Designing a minibinder against NikD

The target is NikD, the nickel import ATP-binding protein of Escherichia coli O157:H7, and the binder is a 65-residue miniprotein. Every structure and binding outcome here is a computed prediction, and nothing has been measured.

Target sequence: MPQQIELRNIALQAAQPLVHGVSLTLKRGRVLALVGGSGSGKSLTCAATLGILPAGVRQTAGEILADGKPVSPCALRGIKIATIMQNPRSAFNPLHTMHTHARETCLALGKPADDATLTAAIEAVGLENAARVLKLYPFEMSGGMLQRMMIAMAVLCESPFIIADEPTTDLDVVAQARILDLLESIMQKQAPGMLLVTHDMGVVARLADDVAVMSDGKIVEQGDVETLFNAPKHAVTRSLVSAHLALYGMELAS

Starting binder: DKEELVERAKEYGKEYFKGNDKAFEEFKELLEKAAESDDDDYDKYGTIEYTDKNGNPKVFYIRLN

Predicted structure:
């Protein structure tokens, strides 16, 4: 089981360059937040790590390393890295029940696919009546149910790493708080390394140990969360922190 | 009933991609691939690239197996 995953100088291109040599390090038991505005390259960086780049986007440089050894993204996805996607409907085949998804995940990982195992994971994410949930297709579930089920799949994986791509975006305050509680619980019980992609500095303040700020396809600043909030240097970082503080009637210290 | 299931999934896709006919047509194509797949390959995905209502590029992933 890897203790560290490193992205080293990842460059991605379509008609023009999109990501310009991004380096990030994920460590077991720590949360690295990747923040930045829309179009900064955050989701593409996740997709490159997972080997699921959209058509027309290719990697032109860089590599991914597990404990210092180069590794294919395909060898990581679904085994060493569990994924929590922004759109939970993207995690499922709409023609399969939740039971089929959960069973296939367990079998691929050599884990028990028995009802007790599946029920425990579904209950861990706050879904009731696991037997009923397992019989449902994705289109029979609310977005909130699907989101929780996607997280239940990550719990079943017990992967050493998690990539959570905008896991609370588009949620109301109560639903966001519940998902954040659930992510904290996963960190406490399984202690994976997590790449947390978000634009919300409140989420960063709550979950992250380290922060990397992305702008125009580049990492413009990174450090531990305390330093980044107390002494932001780059204009983009200062803007993000300032906007967050303004929600509480506060201002950056000069 | 697999035909009924596919039609229900198409209805959900129609609402989800409302206002984006290209994305919906790609979704229907991927659905048909998923319905016909008996491939043993694990962890296959299709992608739909689209622009959301705010002008931001997005990718919708769909499992094929």
């Amino acid at each position: 089981m890897p203790q560290q995953i490193e992205l080293r100088n990842i460059a991605l291109q379509a008609a023009q360059p999109l990501v310009h040599g991004v380096s990030l390090t994920l460590k077991r038991g720590r949360v690295l937040a990747l923040v930045g505005g829309s179009g900064s390259g955050k989701s593409l960086t996740c997709a490159a790590t997972l080997g699921i780049l959209p058509a027309g986007v290719r990697q032109t440089a860089g590599e991914i390393l597990a404990d210092g050894k180069p590794v294919s993204p395909c060898a990581l996805r679904g085994i060493k890295i569990a994924t929590i996607m922004q759109n939970p409907r993207s995690a499922f085949n709409p023609l399969h029940t939740m039971h089929t998804h959960a069973r296939e995940t367990c079998l691929a990982l050599g884990k028990p696919a028995d009802d007790a195992t599946l029920t425990a994971a579904i209950e861990a994410v706050g879904l009731e009546n696991a037997a009923r949930v397992l019989k449902l297709y994705p289109f029979e579930m609310s977005g909130g149910m699907l989101q929780r089920m996607m997280i239940a799949m990550a719990v079943l994986c017990e992967s050493p790493f998690i990539i959570a791509d905008e896991p609370t975006t588009d949620l109301d305050v109560v639903a966001q708080a519940r998902i954040l509680d659930l992510l904290e619980s996963i960190m406490q019980k399984q202690a994976p390394g997590m790449l947390l992609v978000t634009h919300d500095m409140g989420v960063v303040a709550r979950l992250a140990d380290d922060v990397a700020v992305m702008s125009d396809g580049k990492i413009v600043e990174q450090g531990d969360v305390e330093t980044l909030f107390n002494a932001p240097k780059h204009a983009v970082t200062r803007s993000l922190v300032s906007a967050h503080l303004a929600l509480y009637g506060m201002e950056l210290a000069s | 009933d697999k035909e009924e299931l596919v039609e229900r999934a198409k209805e959900y896709g129609k609402e989800y991609f409302k206002g984006n006919d290209k994305a919906f047509e790609e979704f229907k194509e991927l659905l048909e691939k998923a319905a016909e797949s008996d491939d043993d390959d694990y962890d296959k995905y299709g992608t739909i690239e689209y622009t959301d209502k705010n002008g931001n590029p997005k990718v919708f992933y769909i499992r094929l197996n």

In the starting model, the binder's first helix lays Leu5, Arg8, Ala9 and Tyr12 against target Phe139, while Leu31 in its second helix meets target Pro94 and Leu95. Its second strand forms backbone hydrogen bonds from Tyr61 to target Ser90 and from Arg63 to target Asn93. Binder Arg8, Asp43 and Arg63 form salt bridges with target Glu140, Arg77 and Glu104, respectively.

Each variant is made from, and compared with, the parent sequence, meaning the best design so far. Residues belong to the binder unless marked as the target's.

1. Problem: Does T47S impair binding to the target? Solution: No, predicted binding is left about intact. Thr47, in the first strand, only grazes target Ala55, and serine makes no lasting contact, so the lost methyl group seems to matter little. The parent sequence stays.

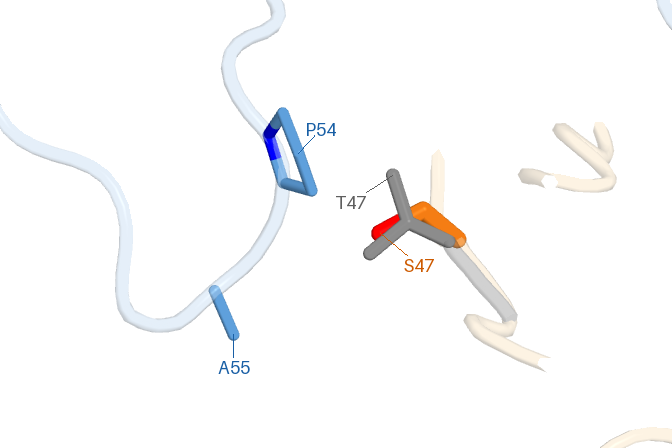
T47S beside target Pro54 and Ala55, with the old side chain gray, the new one orange and target residues blue. Only one of the repeated predictions is pictured each time, with dashes for its possible hydrogen bonds; a bond that most other predictions lack is treated as absent in the text.

2. Problem: How do F60H, I62H and L64N change binding? Solution: They erode predicted binding and are dropped. In the second strand, Phe60 rests on target Arg89 and Ile62 on target Pro94, while Leu64 in the following loop brushes target Asn93. None of the replacements holds a contact, and the binder sits differently. This stretch probably needs nonpolar side chains.

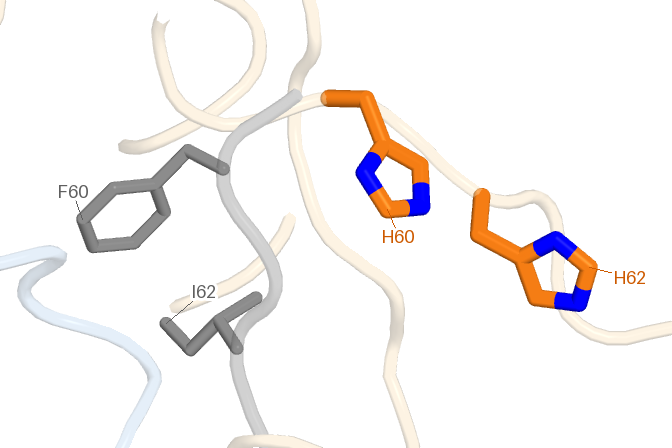
F60H and I62H, with the old binder laid onto the new pose.

3. Problem: Would the variant with R8V, E49Y and R63M be a stronger or a weaker candidate? Solution: Far weaker, by prediction, and it is discarded. The mutations remove the charges that pair with target Glu140 and Glu104, along with the glutamate that hydrogen-bonds to the backbone of target Ala55. The binder can no longer be placed reliably, plausibly because two salt bridges go at once.

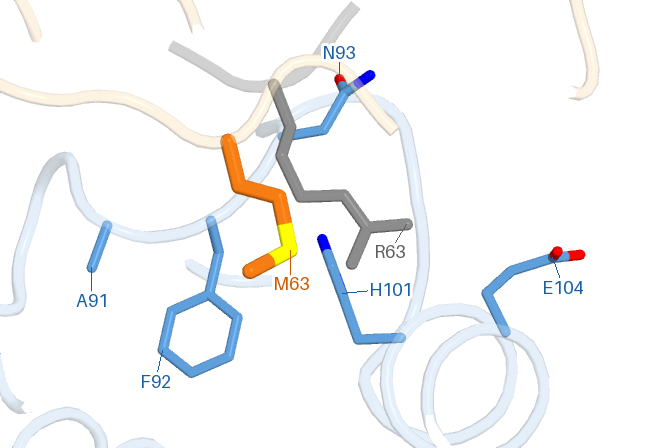
R63M among target Phe92, Asn93, His101 and Glu104.

4. Problem: Do V6Y, Y42W and R63Y make the binder bind better? Solution: No, it is predicted to bind far worse, and the parent sequence stays. Val6 touches target Leu95, Tyr42 touches target Ala108, and Arg63 pairs with target Glu104. With the new aromatic residues, no dependable complex emerges. Losing Arg63 is shared with variant 3, though added bulk may also hurt.

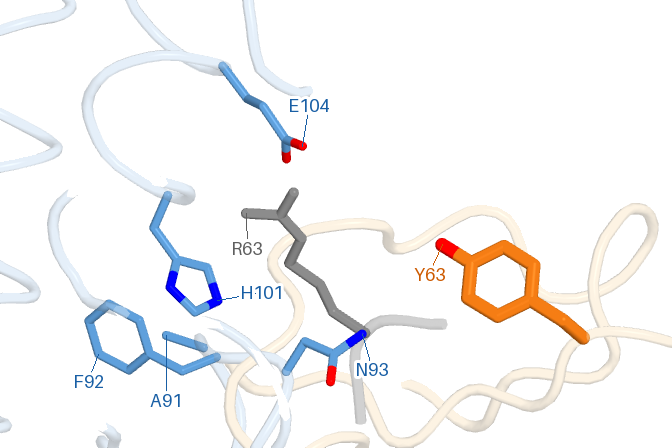
R63Y laid onto the earlier pose, near target Phe92, Asn93 and Glu104.

5. Problem: Do D43Y, E49D and I62V impair binding? Solution: No, they improve predicted binding. At loop position 43, tyrosine gives up the salt bridge to target Arg77 but keeps the backbone hydrogen bond, lies against target Gly78 and hydrogen-bonds to target Thr105. The shorter Asp49 only skims target Pro54 and Ala55, while Val62 still covers target Pro94. The tyrosine's reach may explain the gain, but no mutation is tested alone. All three enter the parent sequence.

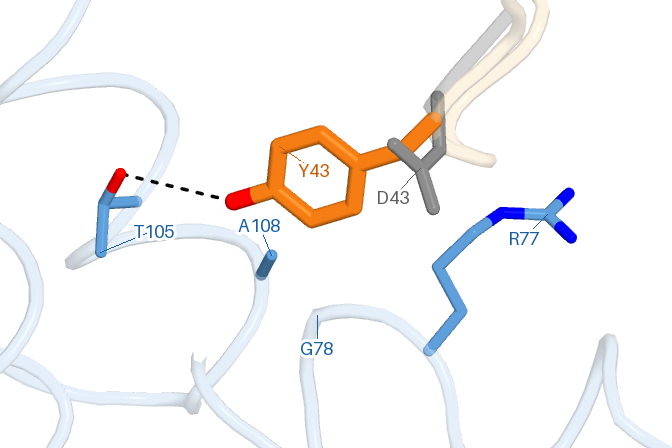
D43Y with target Arg77, Gly78, Thr105 and Ala108.

6. Problem: How do Y12F and F27Y change binding? Solution: They boost it in the model, and both are carried forward. Phe12 stays against target Arg89 and Phe139 without the tyrosine's hydrogen bond to that arginine, suggesting that the ring is the useful part. In the second helix, Tyr27 gains a faint touch on target Pro94. Either mutation could be responsible.

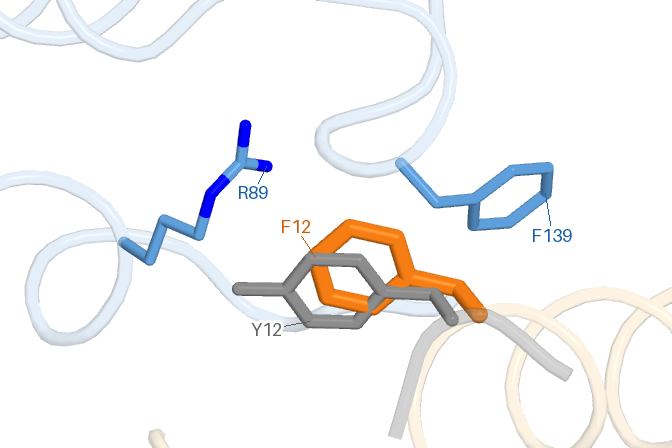
Y12F beside target Arg89 and Phe139.

7. Problem: Would the F60L variant be a stronger or a weaker candidate? Solution: Stronger, the prediction suggests. Phe60 lies against target Asn87 and Arg89, whereas leucine meets target Arg89 and Ser90. Leu5 also regains contacts with target Leu95 and Phe139 that variant 6 loses. A smaller nonpolar side chain may let strand and helix settle together. F60L joins the parent sequence.

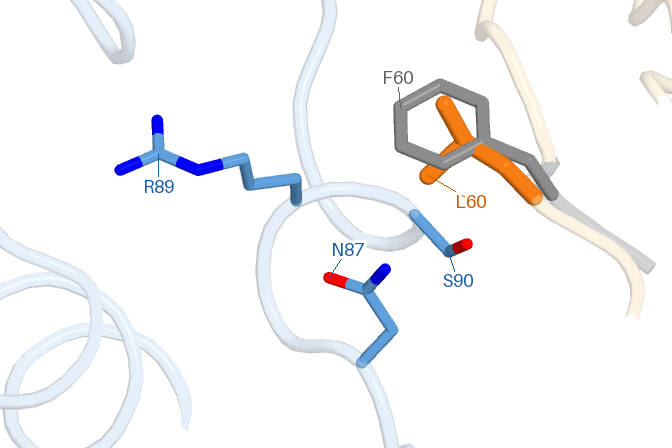
F60L with target Asn87, Arg89 and Ser90.

8. Problem: Does A9M make the binder bind better? Solution: No, modelled binding is far worse, so Ala9 stays. The alanine sits against target Phe139, and methionine also reaches target Pro94. However, the hydrogen bonds from Tyr45 to the backbone of target Leu53 and from Lys58 to target Gln86 disappear. The longer side chain probably acts as a wedge that disturbs distant contacts.

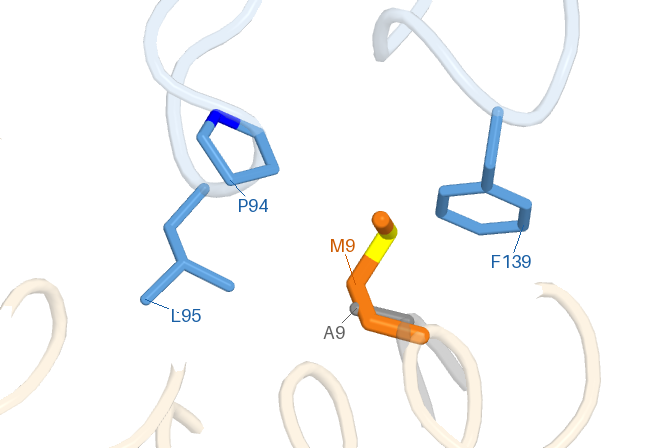
A9M near target Pro94, Leu95 and Phe139.

9. Problem: Do Y43S and Y61F impair binding? Solution: Yes, predicted binding is impaired, and neither is kept. Tyr43 now rests on target Ile52 and Arg77, whereas serine scarcely reaches the arginine. Phe61 retains the ring contacts but lacks the hydroxyl that bonds to the backbone of target Ile52. Both losses may contribute.

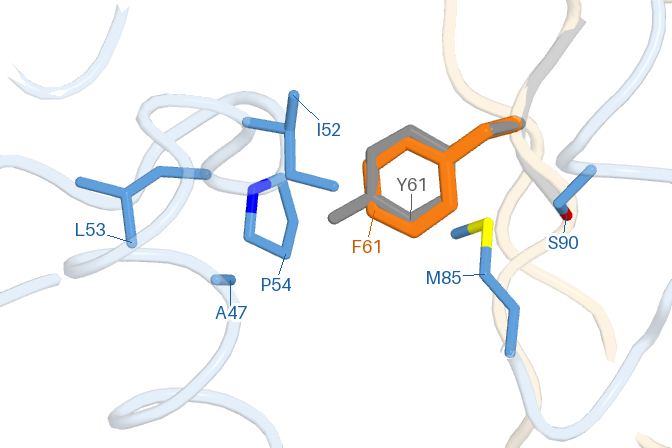
Y61F among target Ile52, Pro54, Met85 and Ser90.

10. Problem: How do A9L, Y16H and Y43F change binding? Solution: They erode it sharply in the model and are rejected. Leu9 reaches beyond target Phe139 to target Pro94 and Leu95, and the binder shifts. His16, in the first helix, loses the tyrosine's hydrogen bond to target Asn87 and its contact with target Arg89. Phe43 stays by target Arg77 but leaves target Ile52. Crowding at position 9 would fit variant 8, though it is not isolated here.

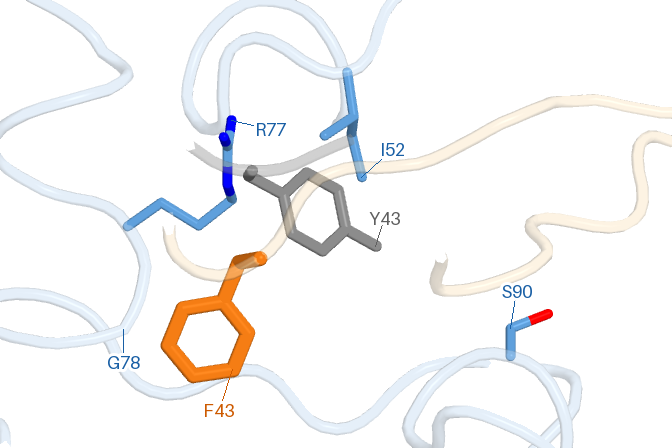
Y43F with target Ile52, Arg77, Gly78 and Ser90.

11. Problem: Would R8K with L31Y give a stronger or a weaker candidate? Solution: A much weaker one is predicted, so the parent sequence stands. Lys8 still touches target Phe139 but lacks arginine's salt bridge to target Glu140. Tyr31 only grazes target Pro94, where leucine rests against it. The binder shifts, perhaps from lysine's shorter reach, tyrosine's bulk, or both.

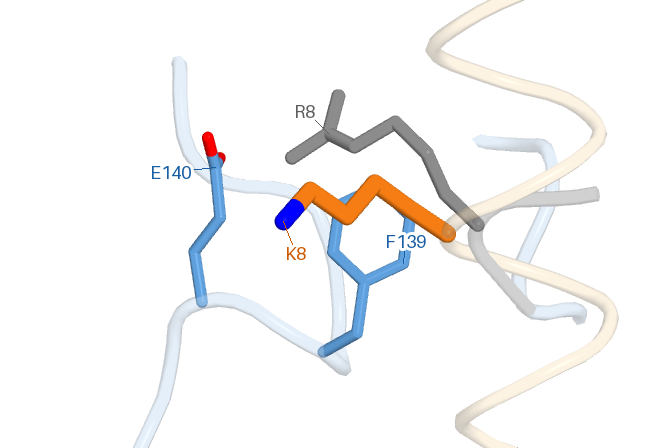
R8K beside target Phe139 and Glu140.

12. Problem: Do E26K, K58Q and L60F improve binding? Solution: No, computed binding is worse, and none is retained. Position 26, in the second helix, holds no contact either way. Gln58 loses lysine's hydrogen bond to target Gln86, and Phe60 trades target Ser90 for target Asn87. Undoing variant 7 probably accounts for part of the decline.

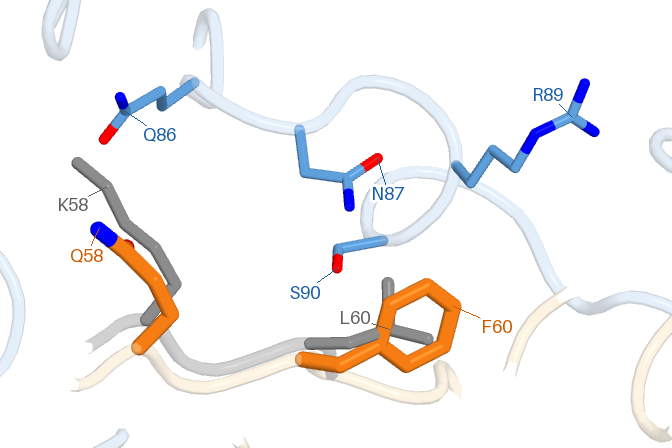
L60F and K58Q with target Gln86, Asn87, Arg89 and Ser90.

13. Problem: Does R63S impair binding? Solution: Yes, predicted binding is severely impaired, so Arg63 stays. The arginine lies along target Phe92 and Asn93 and pairs with target Glu104. Serine has neither the length nor the charge, and the binder's placement becomes uncertain. This single mutation suggests that losing Arg63 could suffice to explain variants 3 and 4.

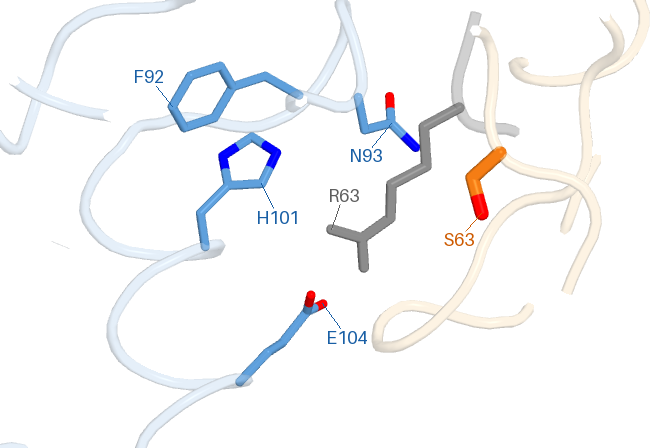
R63S laid onto the earlier pose, near target Phe92, Asn93, His101 and Glu104.

14. Problem: What do K58A and R63E do to binding? Solution: They greatly erode predicted binding and are dropped. Alanine cannot supply lysine's hydrogen bond to target Gln86, and Glu63 would face the like charge of target Glu104. Repulsion is plausible, but the model gives no trustworthy arrangement to inspect.

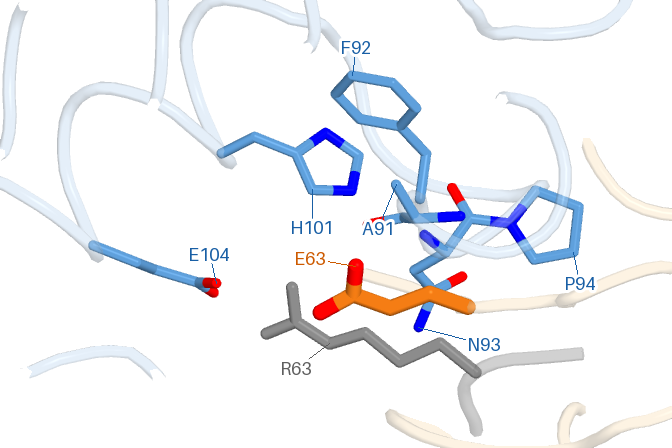
R63E laid onto the earlier pose, near target Phe92, Asn93 and Glu104.

15. Problem: Would the K58Y variant be a stronger or a weaker candidate? Solution: Far weaker, the model suggests, so Lys58 stays. Tyrosine at this second-strand position loses the hydrogen bond to target Gln86 and finds no steady partner. Leu60 also leaves target Arg89 and Ser90, and the Arg63 salt bridge breaks. The flexible lysine may help hold the whole strand in place.

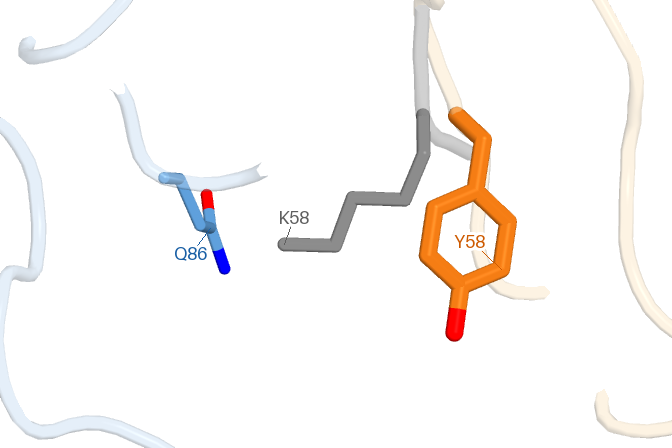
K58Y beside target Gln86.

16. Problem: Do R8K and F12Y make the binder bind better? Solution: No, it is expected to bind far worse, and neither is kept. Both positions still touch target Phe139, and Tyr12 restores a hydrogen bond to target Arg89, but Lys8 again misses target Glu140. Together with variant 11, this suggests that positive charge alone is not enough at position 8, although R8K is not isolated in either.

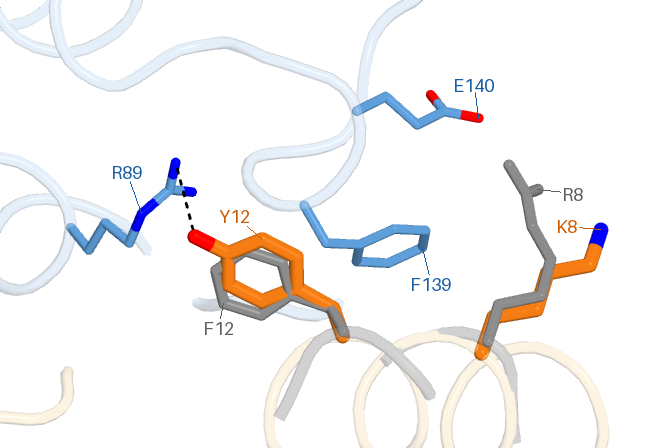
F12Y and R8K with target Arg89, Phe139 and Glu140.

17. Problem: Do V6I, Y16L and T51I impair binding? Solution: Yes, modelled binding is impaired, and the parent sequence stays. Ile6 touches target Leu95 as valine does, and position 51 in the first strand holds no contact before or after. Leu16 remains against target Arg89 but loses the hydrogen bond to target Asn87, which is the likeliest cause.

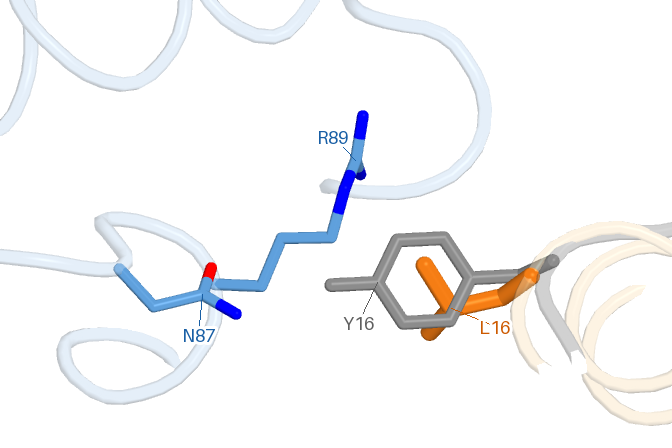
Y16L beside target Asn87 and Arg89.

The best design overall is variant 7, which carries Y12F, F27Y, D43Y, E49D, F60L and I62V. It is predicted to bind far better than the start, and its interface is modelled with confidence.

Final binder: DKEELVERAKEFGKEYFKGNDKAFEEYKELLEKAAESDDDDYYKYGTIDYTDKNGNPKVLYVRLN

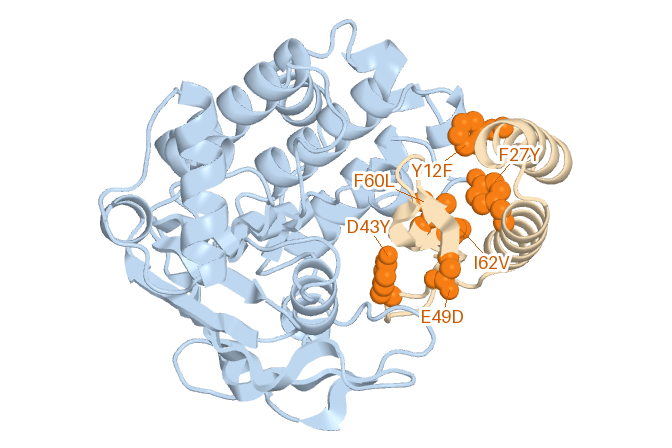
The final complex, with the target pale blue, the binder pale orange and side chains that differ from the start as orange spheres.

Against NikD, the predictions favor a second strand secured at both ends, by Lys58 at target Gln86 and Arg63 at target Glu104. Between them they favor modest nonpolar side chains at 60 and 62, and a tyrosine at 61 that bonds to the backbone of target Ile52. Facing target Phe139, they favor a small residue at 9. Evidence from combined mutations also supports arginine at 8 for target Glu140, phenylalanine at 12, leucine at 31, and tyrosines at 16 and 43 for target Asn87 and Arg77, respectively. The changes to avoid, by prediction, are replacing Arg63 or Lys58, enlarging Ala9, and making the strand's nonpolar positions polar.